# Designing a nanobody against ribonuclease P protein component 4

The target is ribonuclease P protein component 4 from the TACK group: MRELARERIDILFNMAVKVYPHNKELARRYVFLAFKIAMRARIRIPRRWRWRYCKKCFSPMIPGVNALVRIKPKGESYIVIHCLDCGNIYRIPLKRRDRGR

The starting nanobody, numbered sequentially along its chain: DVQLVESGGGLVQPGGSLRLSCAYSGSLSSDNTMDWYRQAPGKERELVAGITSNYFGKADSTNYADSVKGRFTISRDSAKNTVYLQMNSLKPEDTAVYYCNAIDWWGDDISAYWGQGTQVTVSS

Modelled complex:
Amino acid sequence: MRELARERIDILFNMAVKVYPHNKELARRYVFLAFKIAMRARIRIPRRWRWRYCKKCFSPMIPGVNALVRIKPKGESYIVIHCLDCGNIYRIPLKRRDRGR
Amino acid sequence: DVQLVESGGGLVQPGGSLRLSCAYSGSLSSDNTMDWYRQAPGKERELVAGITSNYFGKADSTNYADSVKGRFTISRDSAKNTVYLQMNSLKPEDTAVYYCNAIDWWGDDISAYWGQGTQVTVSS
């Protein structure tokens, strides 16, 4: 059950990323379906996809296309992901060992 | 593990040009962003230019701070694992330490790396 759900989620995210340049609405449907599968199976979205979709609008977040990814250089460093499709902003704390010096 | 090494900084007259290089060792995934930041004395580090690669393998996407548009050009030579910042029409206000930054989105966690910086000084 859970293994099949994870496989279907991976397929849907890959399809969403591939179709996004041609049909943004279909890409969102694929991401939304992946989210619904995860909820039904009572699992979390696999970590490899965790920051690859917008939780607000369900667009796949593709850096350089519809997402900006930057480091916030002031204070404690963290990564900012800006979804350009809906304007939502995500802040991702860096692990101490991953922070540059 | 990824290491970044900047080079190409120096002293230049106003109106002159410099080309900064950022060589990276180690593996970056096909989903990455390479940025140039700068920090003048007493100021916050600010974004200058960025270049982003994505899963599709299409041409890199670039962006620039308003203060450098038309004067600076970012580019990448993937065969040499190097990102360049061509700086033309330099002004005294471009004086700063320039830092190369890499963000890699591959895997379970997003990784970020900084270089040591290279000094650019624009003065008569």

All structures and binding outcomes here are computational predictions, and none has been measured.

## 1. What does N101H do at the start of CDR3?

The binder's N101 rests against I71, on a strand of the target. With histidine there, predicted binding is sharply reduced, and the model cannot place the mutant with confidence. The rigid ring may be too bulky for the space. The starting design remains the template, the best design so far.

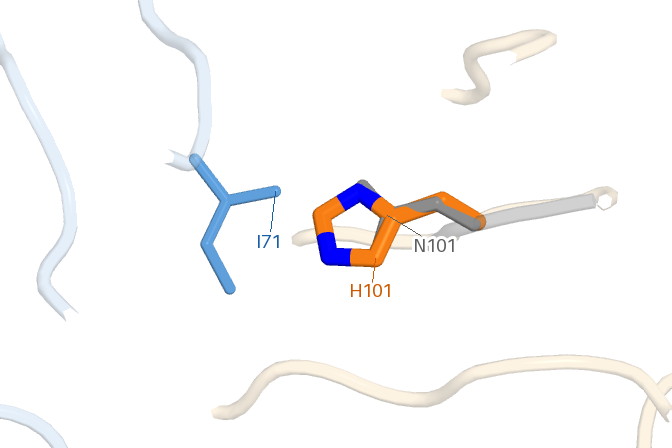
N101H beside target I71, with the old side chain gray, the new one orange and the target blue, as in all close-ups. Throughout, dashed lines are the polar contacts of just the one model drawn; the description keeps to bonds found in a majority of the models.

## 2. How does Y55D fare in CDR2?

The binder's Y55 lies against V17 on a target helix. Predicted binding is essentially unchanged, so the template is kept. Aspartate makes no lasting contact. Binder N54 gains a hydrogen bond to the backbone of target P63, while binder D35, Y37 and F56 lose contacts with target R70, P73 and P21, respectively. The tyrosine appears dispensable.

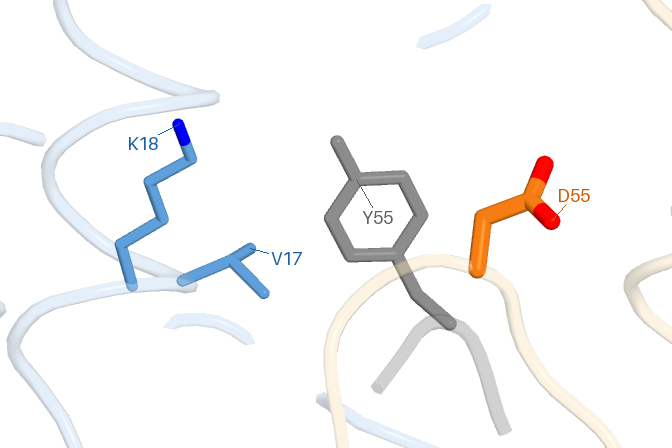
Y55D near target V17 and K18.

## 3. What follows from removing a charge with D108S?

D108, in the binder's CDR3, leans on the target's helical R47. The mutant is predicted to bind about as well as the template and is not adopted. Serine meets the same arginine, which suggests that this contact does not need a negative charge.

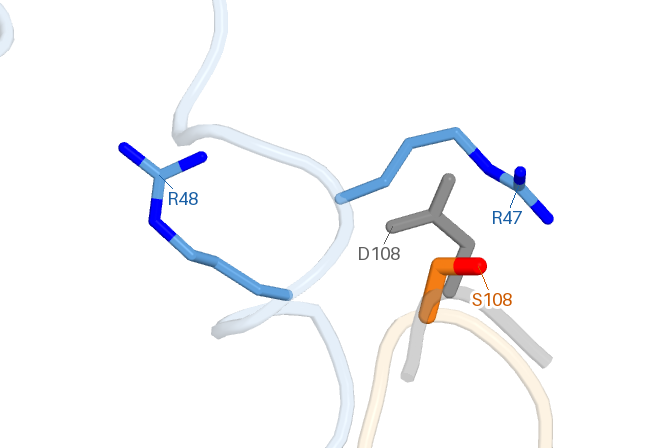
D108S near target R47 and R48.

## 4. What happens when W105D puts an acid in CDR3?

The binder's W105 sits against target R52, P63 and V69, and its backbone forms a hydrogen bond with R52. This replacement is computed to be highly unfavorable and is dropped. No reliable bound arrangement emerges. Although an arginine is nearby, aspartate probably cannot replace a broad ring against proline and valine, where its charge would be costly to bury.

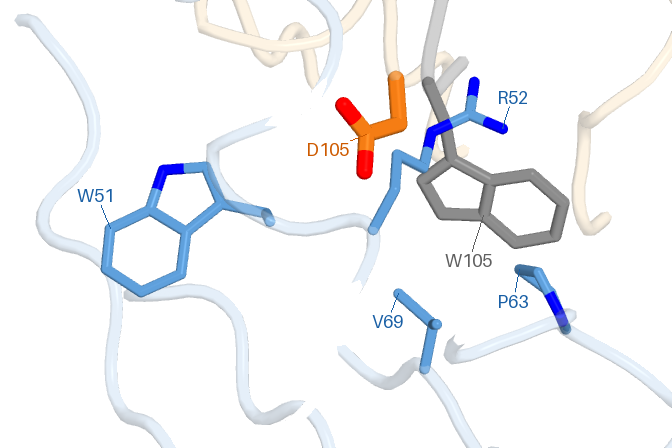
W105D, overlaid on the earlier design's pose, with target W51, R52, P63 and V69.

## 5. How does Y55V compare with the tyrosine?

The template still has Y55 in CDR2, against target V17. Predicted binding is improved, and this mutant becomes the template. Valine only grazes V17, so added contact does not explain the gain. A compact, uncharged side chain may simply suit the loop better than either tyrosine or aspartate.

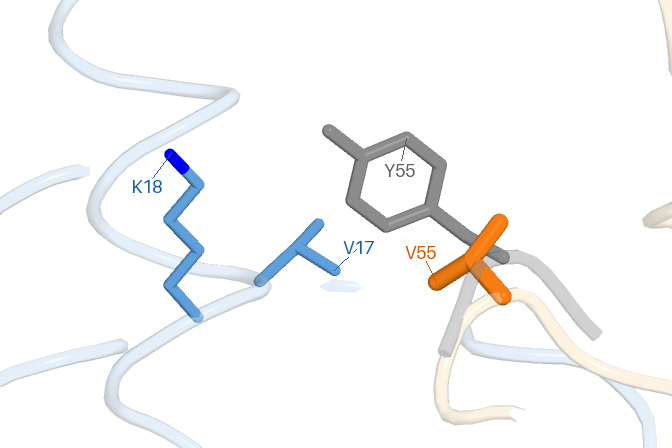
Y55V near target V17 and K18.

## 6. What comes of adding a side chain with G107S?

G107, in the binder's CDR3, just brushes target R48. The replacement leaves predicted binding much as it was, and the template stands. Serine lightly touches target R52 instead. There seems to be room for a small side chain, but little for it to gain.

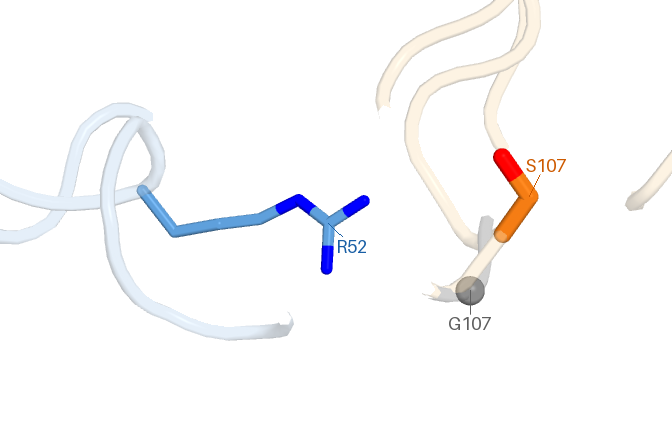
G107S near target R52.

## 7. What is the effect of I103P?

The binder's I103 extends from CDR3 onto V69, R70 and I71 of a target strand. Predicted binding falls steeply, and the mutant is discarded. Its position on the target is uncertain. Proline has less reach than isoleucine, lacks a backbone NH and restricts the chain, so it likely disturbs both the hydrophobic contact and the shape of CDR3.

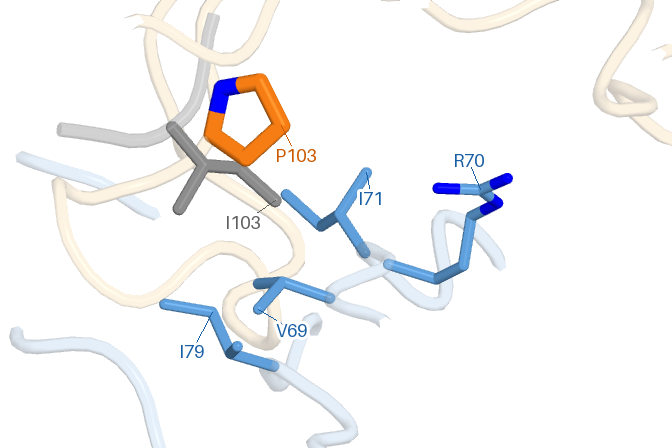
I103P, overlaid on the earlier design's pose, with target V69, R70, I71 and I79.

## 8. What does a large ring do in G107W?

The template's G107 has only a glancing contact with target R48. This mutant is predicted to bind more weakly, so glycine stays. For all its size, tryptophan merely skims target R47 and R48. Since serine is tolerated, the likely problem is bulk that hampers the loop without finding a pocket.

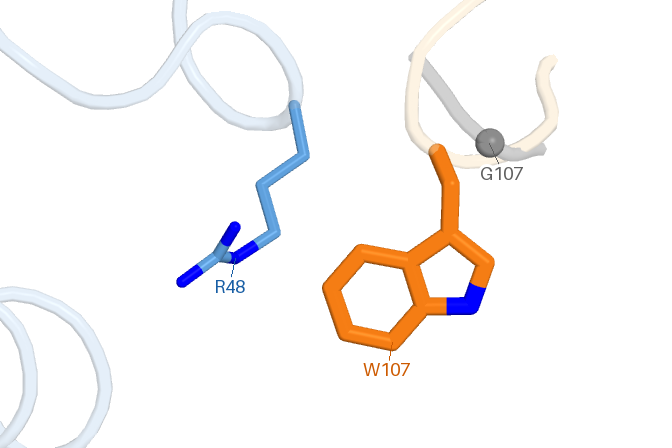
G107W near target R48.

## 9. How does D31S play out in CDR1?

The binder's D31 forms a salt bridge with target R52 in the starting design, but has no consistent partner in the current template. Predicted binding hardly moves, and the replacement is not kept. Serine makes faint contact with target P63. The acid apparently contributes little in this template.

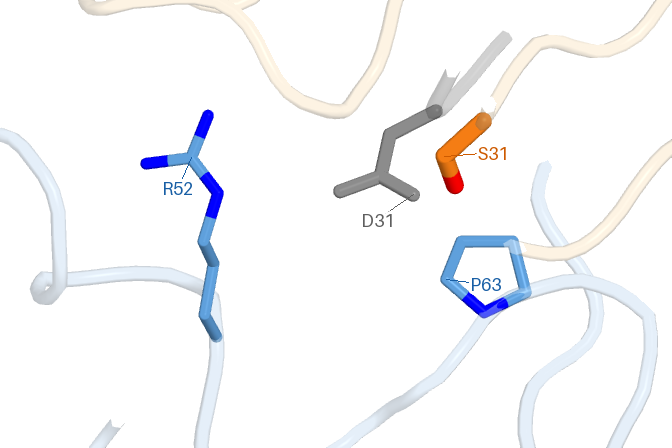
D31S near target R52 and P63.

## 10. What happens when D108R reverses a charge?

In the template, CDR3's D108 lightly touches target R47 and R48. The reversal is computed to be unfavorable and is set aside. The new arginine just reaches R47, and binder F56 loses its contact with target V65. Because neutral serine is tolerated here, repulsion from the target's arginines is a likelier cause than loss of the acid.

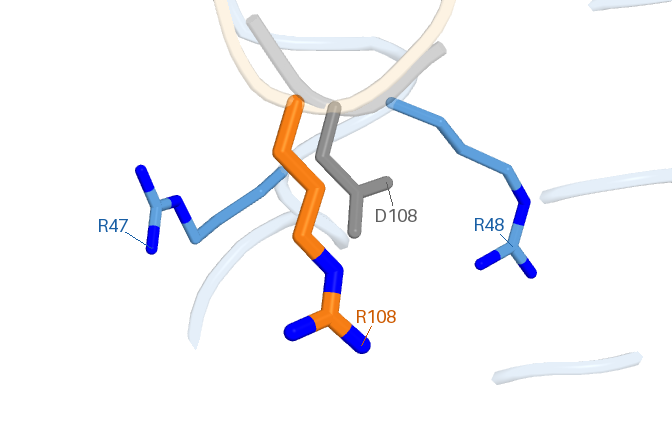
D108R near target R47 and R48.

## 11. What does T52E mean for CDR2?

The binder's T52 nestles against P63 and G64 in a target loop. The mutant is predicted to bind far more weakly and is rejected. The model finds no dependable way to dock it. Proline and glycine offer a close surface with no positive charge, which probably leaves the long, charged glutamate short of both room and a partner.

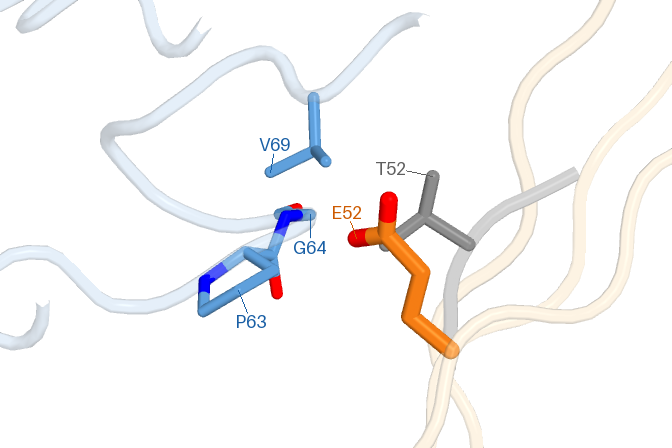
T52E near target P63, G64 and V69.

## 12. What difference does one carbon make in I103V?

The binder's I103 covers target V69, R70 and I71. With valine, predicted binding is reduced, so isoleucine is retained. The shorter side chain rests on target I79 and no longer holds the earlier contacts. Being hydrophobic and branched is apparently not enough, and spanning this surface seems to take isoleucine's length.

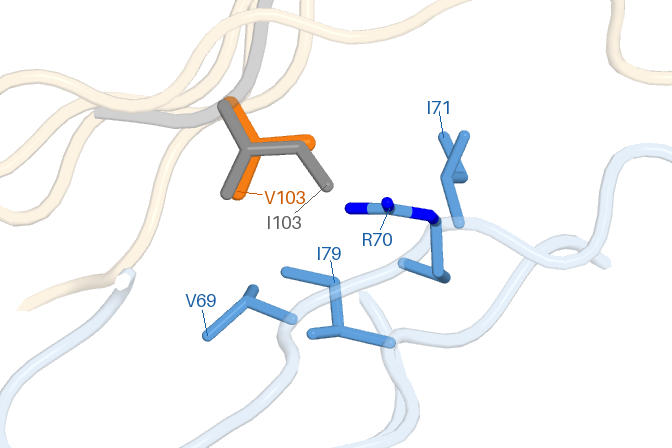
I103V with target V69, R70, I71 and I79.

## 13. How does the charge reversal D31R fare?

D31, in the template's CDR1, has no stable contact with the target. Predicted binding is greatly improved, and the mutant becomes the template, carrying both Y55V and D31R. The arginine has no stable contact either, so the contacts do not explain the result. Serine makes no real difference here, which points to an indirect effect of arginine itself, perhaps on loop shape.

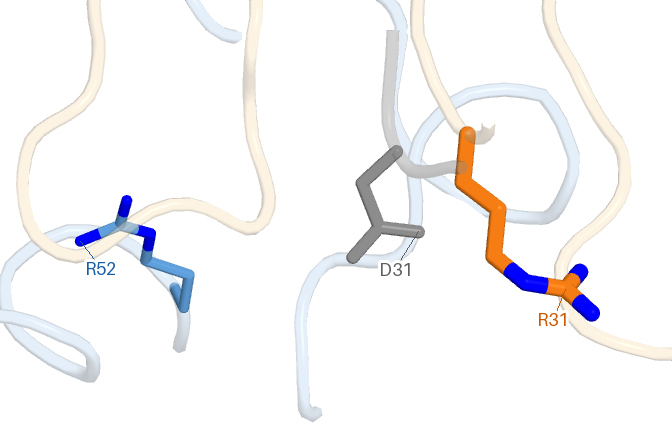
D31R near target R52.

## 14. What results from D109Y?

D109, in the binder's CDR3, forms a salt bridge with target R47. The replacement is computed to be strongly unfavorable and is not carried forward. Tyrosine finds no regular partner, and binder W114 loses touch with target P73. Binder R31 also comes up against target R52, bringing like charges together. The lost salt bridge probably matters, with these shifts perhaps adding to the cost.

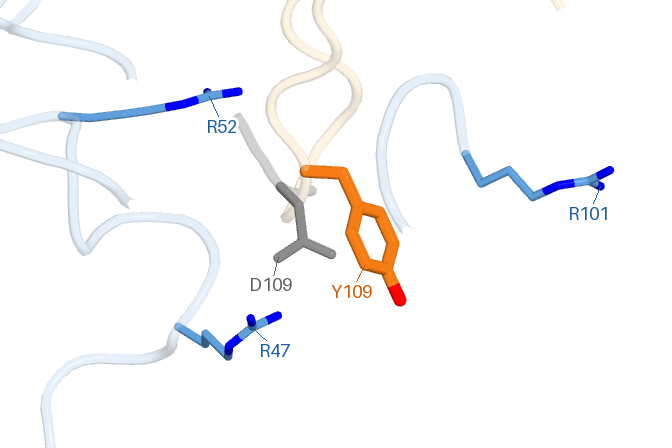
D109Y with target R47, R52 and R101.

## 15. What does a longer acid do in D108E?

The binder's D108 sits at the fringe of target R47 and R48. Predicted binding is effectively unchanged, and the template stays. Glutamate lies more fully against both arginines, but without a salt bridge. This position seems to accept an acid or a small neutral residue about equally, with extra contact counting for little.

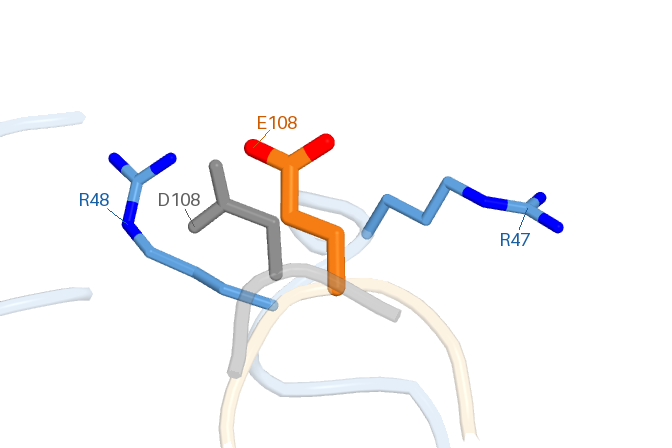
D108E near target R47 and R48.

## 16. What happens when W105Y exchanges one ring for another?

In this template, CDR3's W105 lies on target P63 and keeps its backbone hydrogen bond to target R52. Weaker binding is predicted for the mutant, which is passed over. Tyrosine preserves both interactions, and binder D109 even gains a salt bridge with target K95, so the contacts do not account for the decline. One possibility is that the polar hydroxyl is poorly suited to the nonpolar surroundings.

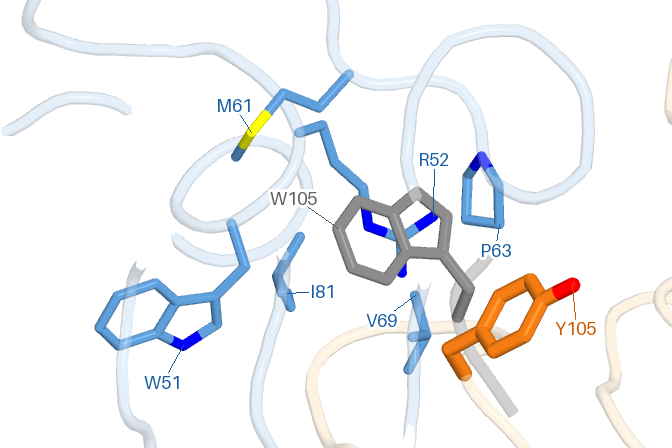
W105Y with target W51, R52, M61, P63, V69 and I81.

## 17. What does shrinking a side chain with W106T do?

The binder's W106, also in CDR3, makes no persistent contact with the target. Predicted binding is reduced, and tryptophan is kept. Threonine makes no such contact either. Binder S61 gains a hydrogen bond to the backbone of target G64, while binder R31 moves against the like-charged target R52. The tryptophan may act indirectly by supporting the arrangement of the binder's loops.

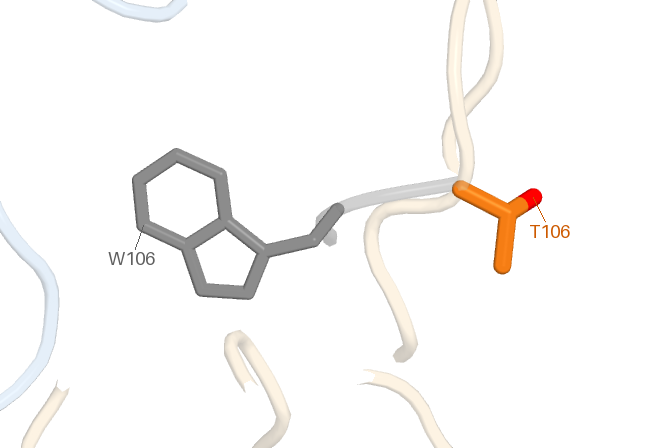
W106T, with the old binder overlaid on the new pose and no target residue close enough to draw.

## 18. How does W105F compare with the tryptophan?

The template's W105 touches target P63, with its backbone hydrogen-bonded to target R52. The mutant is predicted to bind more tightly and becomes the template. Phenylalanine keeps the hydrogen bond and settles against target R52, P63, V69 and I81, while binder W106 now reaches P63. A smaller, wholly nonpolar ring seems to fit this hydrophobic hollow more closely, which would also explain why tyrosine's hydroxyl and aspartate's charge fare poorly.

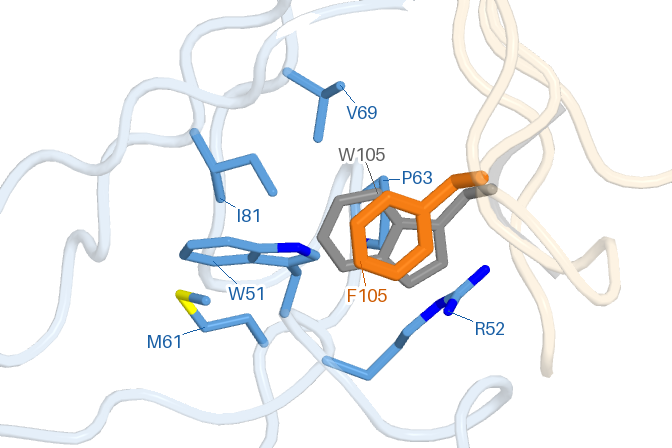
W105F with target W51, R52, M61, P63, V69 and I81.

## 19. What does Y113W do at the end of CDR3?

The binder's Y113 rests against R97 in a target loop. Predicted binding stays about level, and the replacement is not taken up. Tryptophan gives up that contact and only brushes target D98. This position is probably peripheral, with little to choose between the two rings.

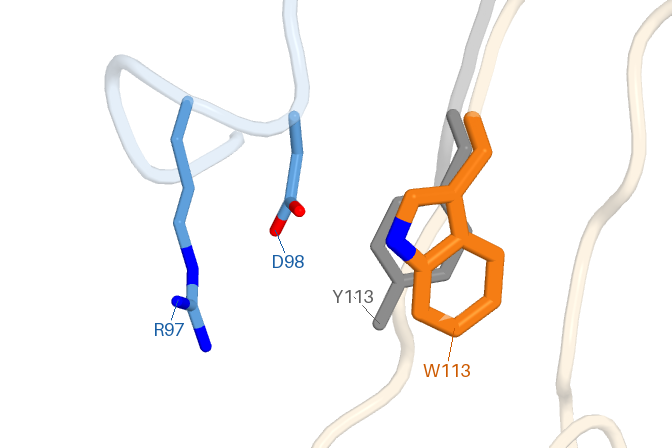
Y113W near target R97 and D98.

## Which design comes out best?

The best design combines Y55V, D31R and W105F. It is predicted to bind much more tightly than the starting nanobody, and its interface is modelled with confidence.

Its sequence is: DVQLVESGGGLVQPGGSLRLSCAYSGSLSSRNTMDWYRQAPGKERELVAGITSNVFGKADSTNYADSVKGRFTISRDSAKNTVYLQMNSLKPEDTAVYYCNAIDFWGDDISAYWGQGTQVTVSS

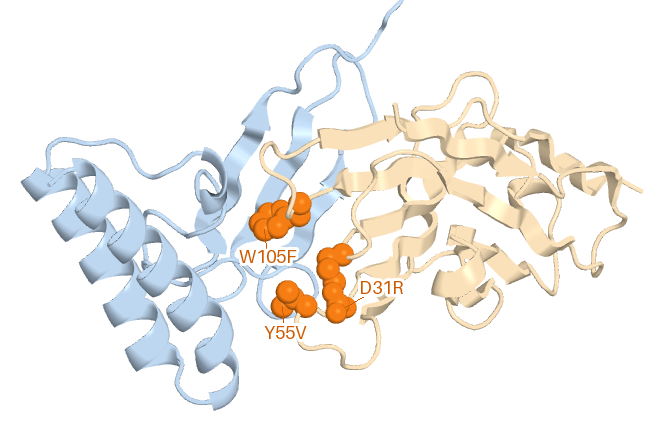
The final complex, with the target pale blue, the binder pale orange and the side chains that differ from the start shown as orange spheres.

## What does this target want from a binder?

The predictions favor close nonpolar contact from CDR3 with the target's strand residues V69, I71, I79 and I81 and the nearby P63. On the binder, that means isoleucine at 103 rather than valine or proline, and phenylalanine at 105 rather than tryptophan, tyrosine or aspartate. The compact N101 and T52 are best kept against target I71 and P63–G64, where histidine and glutamate, respectively, are computed to be very costly. W106 is also worth keeping, and in the final model it meets target R52, I62 and P63.

At the target's basic R47–R48 patch, the predictions favor aspartate at binder position 109 for its salt bridge, an acid or serine rather than arginine at 108, and a small residue at 107. They also favor arginine at 31 and valine at 55, although direct contacts explain neither preference.

Other modelled contacts are not tested by any replacement. Binder F56 covers target V17, P21, I62 and V65, and I110 meets target W51, R52 and I79. From the framework, Y37 forms a hydrogen bond with the backbone of target I71, and E44 forms a salt bridge with target K74.

Overall, the predictions favor avoiding polar groups in the hydrophobic center, extra bulk at binder positions 52, 101 and 107, and positive charge facing the target's R47 and R48.